Biochemist: The target is the PqqD family protein from Priestia megaterium, and the binder is a nanobody. Residues are numbered sequentially along each chain as shown.
Target sequence: MNFQTSQNVVFTETDGEAVVLDIESGIYFGLDEVGVDIWKLIEQHGSSDKVKKNMLKMYDVQEEVLEVQLHTFLESLLEKGLITSV
Starting binder sequence: QVQLQESGGGLVQAGGSLKLSCTASGLTISTYNMGWFRQIARKKREFVASITSGEGRTNYLDSVKGRFIISRDDAKNTLYLQMNSLKPEDTAVYYCAAWMPFTRPDSGRGVDYWGQGTQVTVSS
Structures and outcomes here are all computed, not measured, so every effect we discuss is a likely but unverified prediction. Does p.Thr103Ser, a small trim in the binder's CDR3, hurt the binder's binding?

Structural biologist: Yes, it is predicted to hurt binding. In the starting design, our first incumbent, Thr103 nestles against the target's Phe29 and Phe73. Ser103 keeps Phe29 but loses Phe73. Serine lacks threonine's methyl group, so the likely cost is nonpolar contact with an aromatic ring. The incumbent stays.

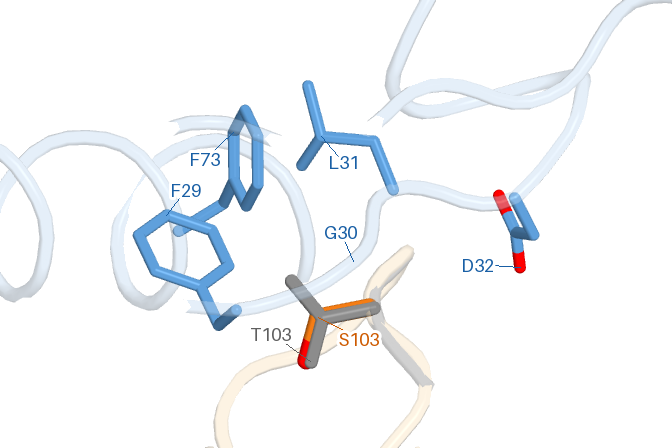
Close-up of p.Thr103Ser near the target's Phe29, Gly30, Leu31, Asp32 and Phe73, with the old side chain in gray, the new one in orange and the target's residues in blue. Throughout, dashed lines are the polar contacts of just the one model drawn; the text counts only contacts that most of the models share.

Biochemist: Tell me if p.Thr31Ala, in CDR1, compromises binding.

Structural biologist: It doesn't; the model expects it to strengthen binding. Thr31 sits against the target's Val68, whereas Ala31 only grazes Val68 and Thr72. The contacts become thinner, so they don't explain the gain. Ala31 is carried forward, and this mutant is the new incumbent.

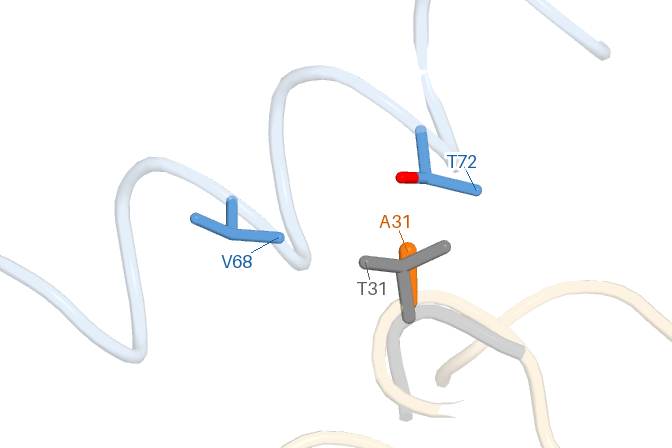
Close-up of p.Thr31Ala beside the target's Val68 and Thr72.

Biochemist: Next, three changes together: p.Ser53Asp in CDR2, with p.Phe102Tyr and p.Arg104Lys in CDR3. Does this trio compromise binding relative to the running best?

Structural biologist: Yes, the prediction is that it compromises it. Ser53 makes two hydrogen bonds to the target's Gln69, one through its backbone; Asp53 keeps a hydrogen bond and touches Gln69, but the backbone bond is gone. Tyr102 retains phenylalanine's contacts and adds a hydrogen bond to Gln69. Lys104 preserves the salt bridge with the target's Glu17, as well as the backbone bond to Gly30. The lost backbone bond at 53 may matter, but nothing here separates the three changes. None is kept.

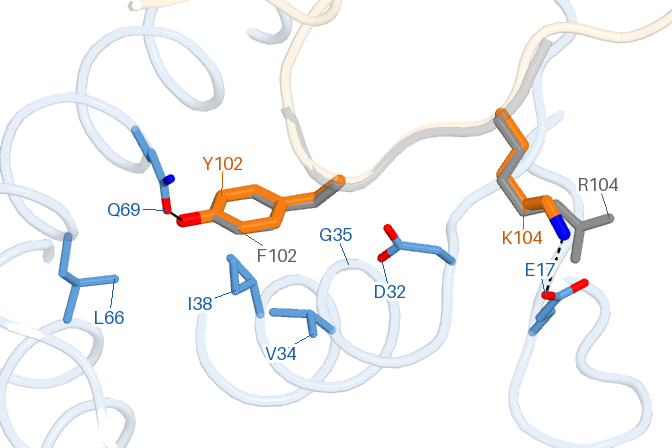
Close-up of p.Phe102Tyr and p.Arg104Lys among the target's Glu17, Asp32, Val34, Gly35, Ile38, Leu66 and Gln69.

Biochemist: Categorise p.Arg109Tyr, which swaps a charged CDR3 side chain for an aromatic one: affinity-enhancing, affinity-reducing, or affinity-neutral.

Structural biologist: Affinity-neutral, as predicted. Arg109 lies against the target's Tyr28, and Tyr109 does the same. Either a long arginine or an aromatic ring can plausibly cover that tyrosine. With no gain to show, the change is not carried forward.

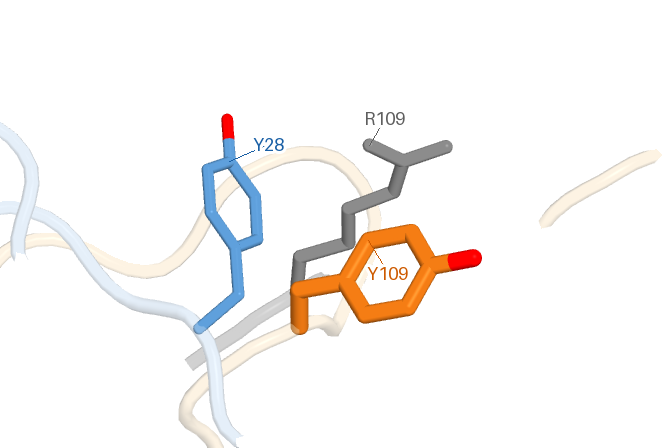
Close-up of p.Arg109Tyr against the target's Tyr28.

Biochemist: I wonder if you could help me understand the effect of p.Phe102Leu, in CDR3, on how well the binder recognises the target.

Structural biologist: Recognition is predicted to suffer badly. Phe102 reaches the target's Val34, Gly35, Ile38, Gln69 and Phe73, and its backbone pairs with Asp32. Leu102 keeps all of that except the contact with Gln69. Leucine is still greasy, so the likely problem is the loss of a broad, flat aromatic ring. Phe102 stays in the incumbent.

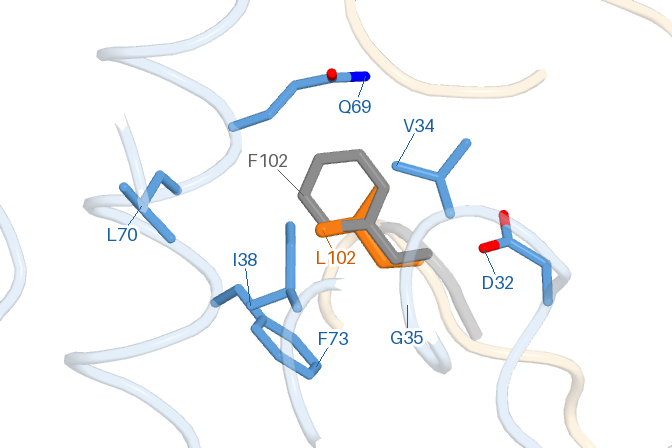
Close-up of p.Phe102Leu with the target's Asp32, Val34, Gly35, Ile38, Gln69, Leu70 and Phe73.

Biochemist: Let's return to p.Thr103Ser, now in the incumbent that carries Ala31. Does the mutant bind the target more tightly than the running best does?

Structural biologist: No, less tightly, according to the model. Thr103 again touches the target's Phe29 and Phe73; here Ser103 loses both and only brushes Gly30, Leu31 and Asp32. The binder's Met100 also lets go of Phe29, while its Asp106 gains a hydrogen bond to Tyr28. The missing methyl group remains the simplest explanation, and the new bond evidently doesn't make up for it. The incumbent is unchanged.

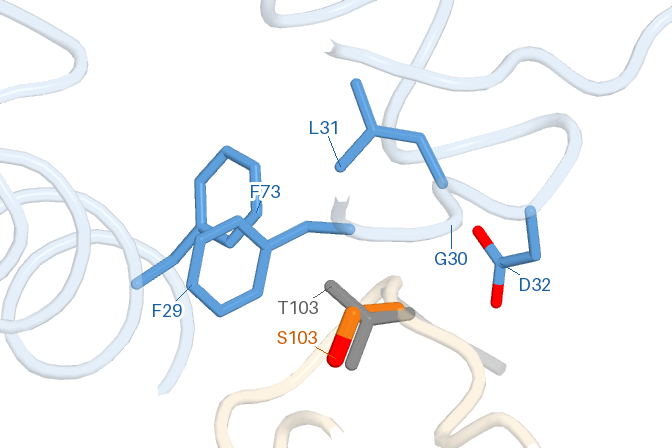
Close-up of p.Thr103Ser, in the incumbent with Ala31, near the target's Phe29, Gly30, Leu31, Asp32 and Phe73.

Biochemist: Does p.Phe102Asp, which puts a negative charge at that CDR3 position, hurt the binder's binding?

Structural biologist: Yes, it is predicted to hurt binding severely. The model no longer settles on a trustworthy placement for the mutant, so there are no new contacts to read. Phe102 occupies a largely nonpolar site formed by the target's Val34, Gly35, Ile38 and Phe73, next to Gln69. A charged side chain probably pays a heavy price for being buried there. The change is dropped.

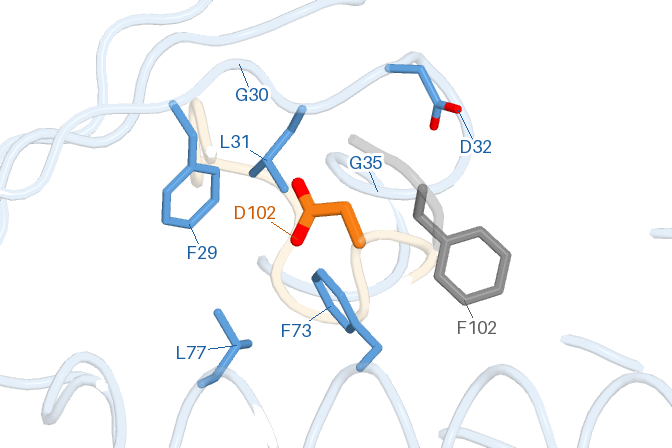
Close-up of p.Phe102Asp, laid onto the earlier design's pose, with the target's Phe29, Gly30, Leu31, Asp32, Gly35, Phe73 and Leu77.

Biochemist: Tell me if this CDR3 trio compromises binding: p.Pro101Arg, p.Asp112Thr and p.Tyr113Thr.

Structural biologist: Yes, binding is predicted to be heavily compromised. Pro101 sits on the target's Gln69 and Thr72, but Arg101 merely skims Gln69 and Phe73. Asp112 forms a salt bridge with the target's Lys80, which Thr112 cannot form, and Tyr113 gives up a faint contact with Glu79. The whole pose shifts, and the binder's Tyr32 and Ser53 lose their contacts with Thr72 and Gln69. Losing the charge at 112 may contribute, but the three changes can't be told apart. The incumbent holds.

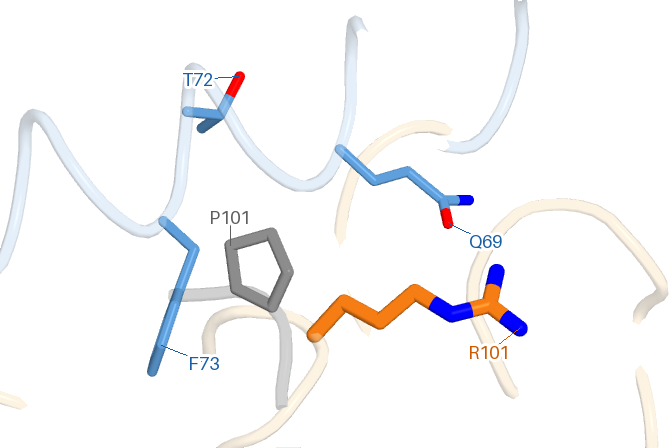
Close-up of p.Pro101Arg near the target's Gln69, Thr72 and Phe73.

Biochemist: Does p.Met100Ser, a shorter and more polar residue in CDR3, compromise binding relative to the running best?

Structural biologist: Yes, it is expected to compromise it. Met100 spreads over the target's Phe29, Phe73, Ser76, Leu77 and Lys80. Ser100 has only light contact with Thr72, Phe73 and Ser76, and the neighbouring Phe102 loses touch with Gly35. Serine is probably too small and polar to fill methionine's place. Met100 is retained.

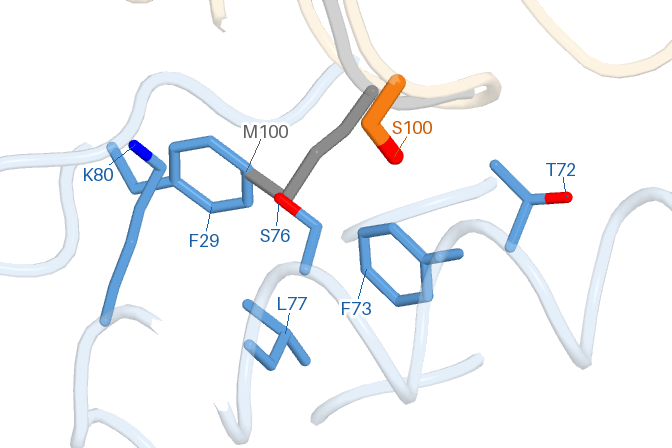
Close-up of p.Met100Ser among the target's Phe29, Thr72, Phe73, Ser76, Leu77 and Lys80.

Biochemist: Categorise p.Thr103Gln, a longer polar side chain in CDR3: affinity-enhancing, affinity-reducing, or affinity-neutral.

Structural biologist: Affinity-reducing, and by a large predicted margin. The model can't place this mutant reliably, so only the old contacts, with the target's Phe29 and Phe73, are known. Glutamine is bulkier and more polar than threonine, and probably fits poorly between those rings. Thr103 stays.

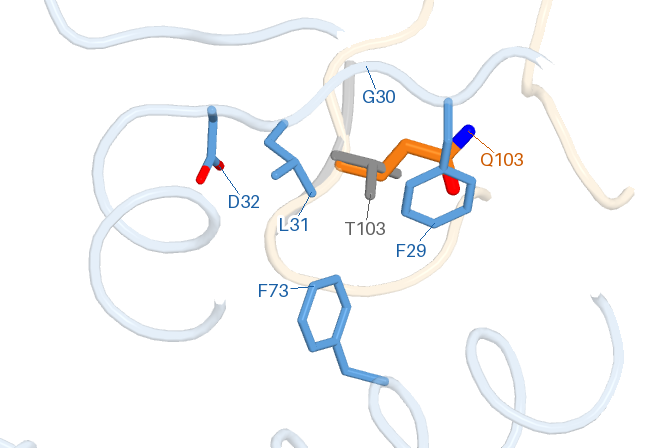
Close-up of p.Thr103Gln with the target's Phe29, Gly30, Leu31, Asp32 and Phe73.

Biochemist: I wonder if you could help me understand the effect of p.Tyr32His in CDR1, p.Gly54Pro in CDR2 and p.Phe102Ile in CDR3, made together, on how well the binder recognises the target.

Structural biologist: Recognition is predicted to suffer greatly, again without a dependable pose. In the incumbent, Tyr32 rests on the target's Thr72, Gly54 lightly meets Val65 and Gln69, and Phe102 fills its nonpolar site. Losing the ring at 102 is a plausible contributor, since leucine there was costly by itself, but the shares of the other two are unknown. None of the three is adopted.

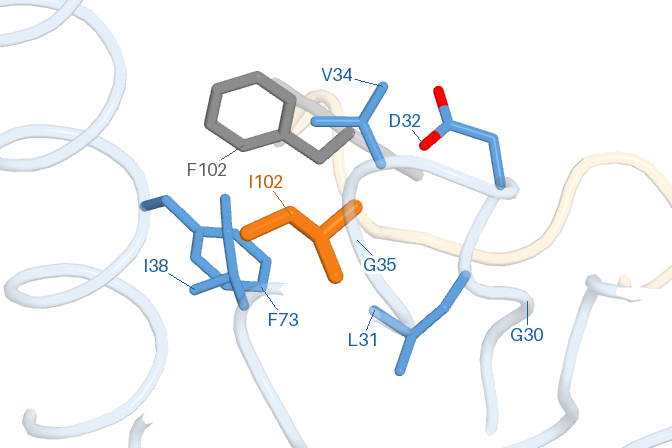
Close-up of p.Phe102Ile, laid onto the earlier design's pose, with the target's Gly30, Leu31, Asp32, Val34, Gly35, Ile38 and Phe73.

Biochemist: Now a single change at the edge of CDR3, p.Asp112Ala. Does the mutant bind the target more tightly than the running best does?

Structural biologist: No, less tightly, by prediction. Asp112 pairs with the target's Lys80, and Ala112 makes no lasting contact. The binder's Met100 also loses Leu77 and Lys80, while Arg109 exchanges its side-chain contact with Tyr28 for a backbone hydrogen bond to it. Alanine has no charge to offer the lysine, which likely accounts for much of the loss. Asp112 remains.

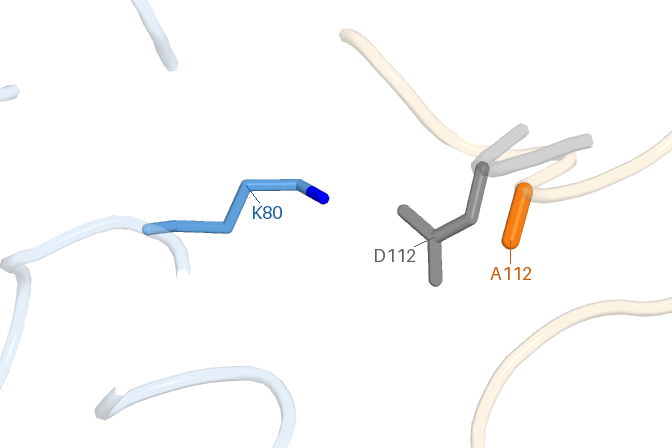
Close-up of p.Asp112Ala beside the target's Lys80.

Biochemist: Does p.Ser53Ile, a bulky nonpolar replacement in CDR2, hurt the binder's binding?

Structural biologist: Yes, it is predicted to hurt binding a great deal. Ser53 holds the target's Gln69 with two hydrogen bonds, one of them from its backbone. Ile53 still leans on Gln69 but makes neither. A large greasy side chain is probably a poor partner for a polar glutamine. The incumbent keeps Ser53.

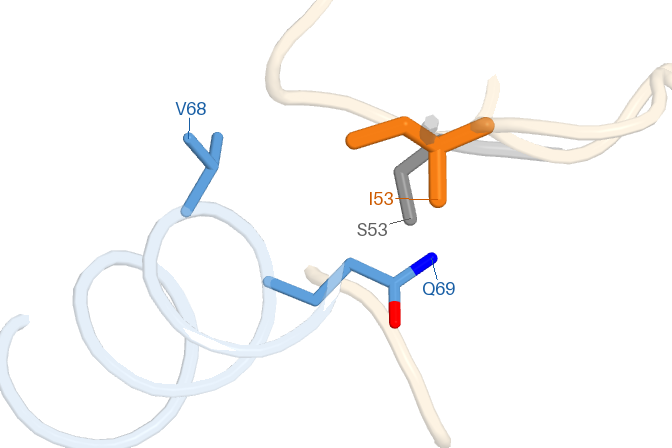
Close-up of p.Ser53Ile near the target's Val68 and Gln69.

Biochemist: At the same position, tell me if p.Ser53Gly, which removes the side chain altogether, compromises binding.

Structural biologist: No, binding is predicted to stay intact. Gly53 gives up the side chain's hydrogen bond to the target's Gln69 but keeps the one from the backbone. That suggests the backbone bond matters more here than the serine side chain. As the mutant only draws level, Ser53 stays.

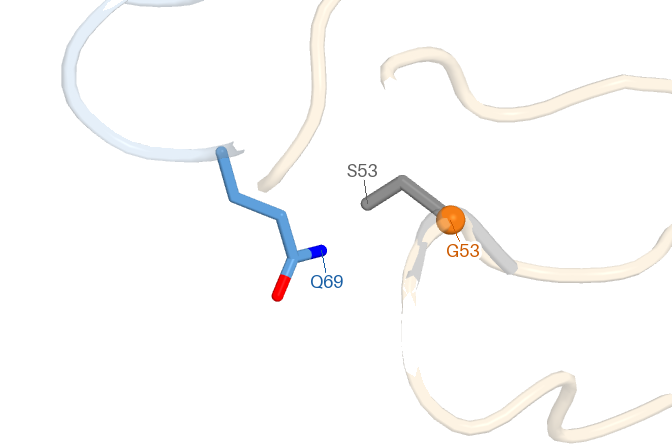
Close-up of p.Ser53Gly beside the target's Gln69.

Biochemist: Does p.Thr52Glu, which adds a negative charge in CDR2, compromise binding relative to the running best?

Structural biologist: No, it's a predicted improvement. Neither Thr52 nor Glu52 has a steady contact with the target, so the contacts offer no explanation. Glu52 is carried forward alongside Ala31, making a new incumbent.

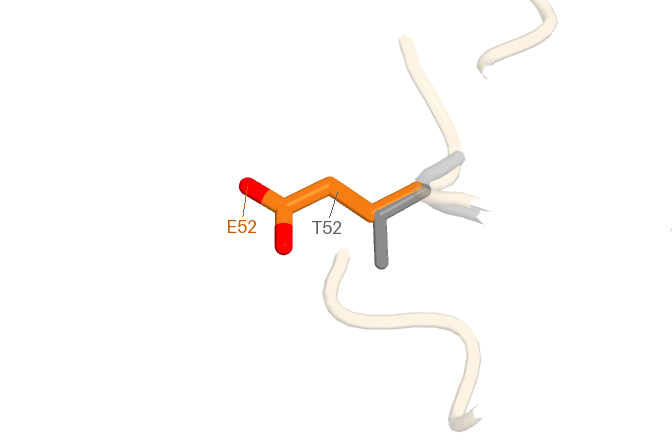
Close-up of p.Thr52Glu, with no target residue close enough to be drawn.

Biochemist: Categorise p.Met100Asn, in CDR3: affinity-enhancing, affinity-reducing, or affinity-neutral.

Structural biologist: Affinity-reducing, with a large predicted loss. Asn100 gains a hydrogen bond to the target's Ser76, which it also touches along with Thr72. In exchange it abandons Met100's contacts with Phe29, Phe73, Leu77 and Lys80. One polar bond probably can't repay so much lost nonpolar contact. Met100 stays in place.

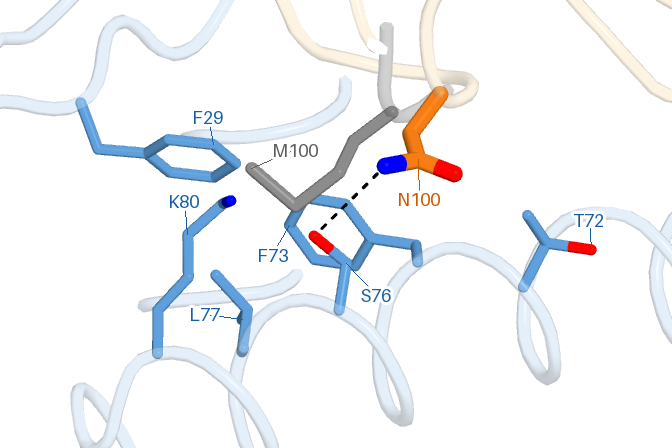
Close-up of p.Met100Asn with the target's Phe29, Thr72, Phe73, Ser76, Leu77 and Lys80.

Biochemist: I wonder if you could help me understand the effect of p.Ala31Val in CDR1, with p.Arg109Lys and p.Asp112Tyr in CDR3, on how well the binder recognises the target.

Structural biologist: Recognition is predicted to suffer heavily. Val31 settles more firmly on the target's Val68, but Lys109 loses Arg109's contact with Tyr28. Tyr112 replaces the salt bridge to Lys80 with contact against that lysine and a hydrogen bond to Glu79. The binder's Met100 also lets go of Phe73, Leu77 and Lys80. Losing the aspartate's charge is a likely part of the cost, given the alanine result, but the trio leaves the blame shared. All three changes are discarded.

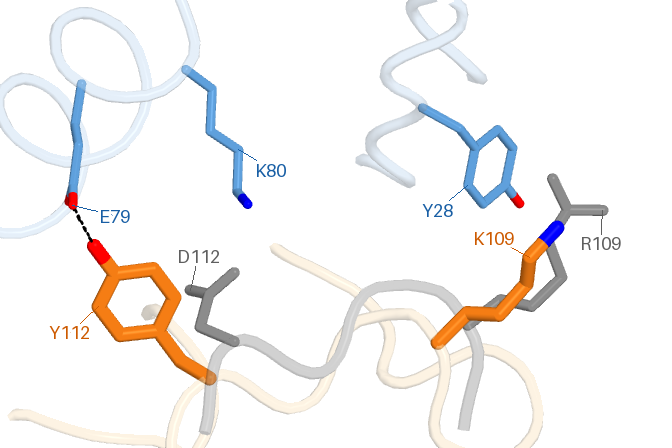
Close-up of p.Arg109Lys and p.Asp112Tyr near the target's Tyr28, Glu79 and Lys80.

Biochemist: Consider p.Tyr32Trp in CDR1 with p.Asp106Ser and p.Arg109Tyr in CDR3. Does the mutant bind the target more tightly than the running best does?

Structural biologist: Yes, more tightly, according to the prediction. Trp32 covers the target's Thr72 as Tyr32 does, Tyr109 stays against Tyr28 as Arg109 does, and position 106 has no steady contact before or after. The listed contacts therefore don't account for the gain. Tyrosine at 109 was neutral alone in an earlier incumbent, which hints that the benefit lies elsewhere or in the combination. All three changes are carried forward.

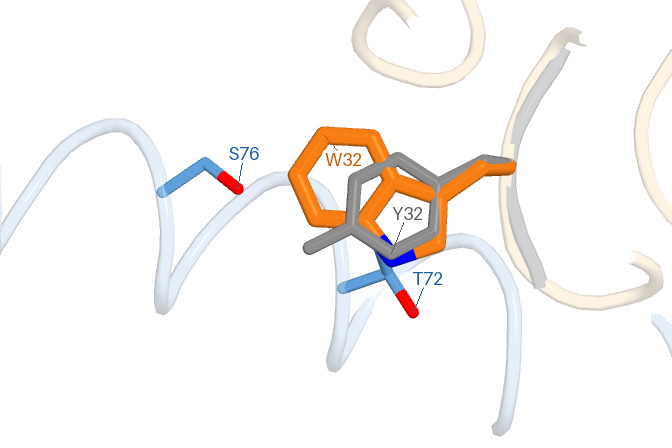
Close-up of p.Tyr32Trp near the target's Thr72 and Ser76.

Biochemist: Which design finishes as the overall best, and how does it compare with the start?

Structural biologist: It is this last mutant, which combines Ala31, Trp32, Glu52, Ser106 and Tyr109. It is predicted to bind far better than the starting design, with a confidently modelled interface.
Final binder sequence: QVQLQESGGGLVQAGGSLKLSCTASGLTISAWNMGWFRQIARKKREFVASIESGEGRTNYLDSVKGRFIISRDDAKNTLYLQMNSLKPEDTAVYYCAAWMPFTRPSSGYGVDYWGQGTQVTVSS

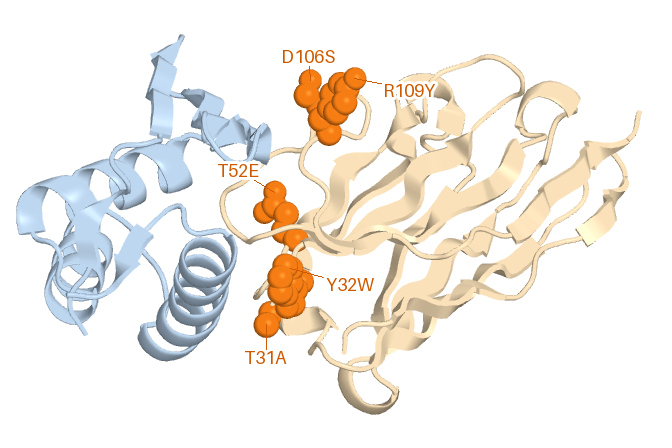
The whole final complex, with the target in pale blue, the binder in pale orange and the side chains that differ from the start as orange spheres.

Biochemist: So what does this target want from a binder?

Structural biologist: The predictions favor a CDR3 that presents nonpolar side chains to the target's Phe29 and Phe73 and the residues around them. Position 102 wants a phenylalanine: leucine alone and aspartate alone both cost a great deal. Tyrosine keeps the contacts, but was tried only within a losing trio. Position 100 wants a long, nonpolar methionine, not serine or asparagine. Position 103 wants threonine, since serine falls short twice and glutamine does far worse.

Around that core, polar partners matter. Position 112 favors aspartate facing the target's Lys80; alanine alone is worse, and threonine and tyrosine appear only in losing groups. Position 53 favors a small residue whose backbone can bond to Gln69: serine and glycine are level, while isoleucine is very costly. At 104, a positive charge meets Glu17, though no trial isolates its value.

At 109, arginine and tyrosine both cover Tyr28. Position 32 seems to suit a large aromatic, though tryptophan's own share of the gain is unproven. Alanine at 31 and glutamate at 52 each help on their own, for reasons the contacts don't reveal. Above all, the predictions advise against putting charge or extra polarity into the Phe102 and Met100 sites, or trading away the aspartate at 112.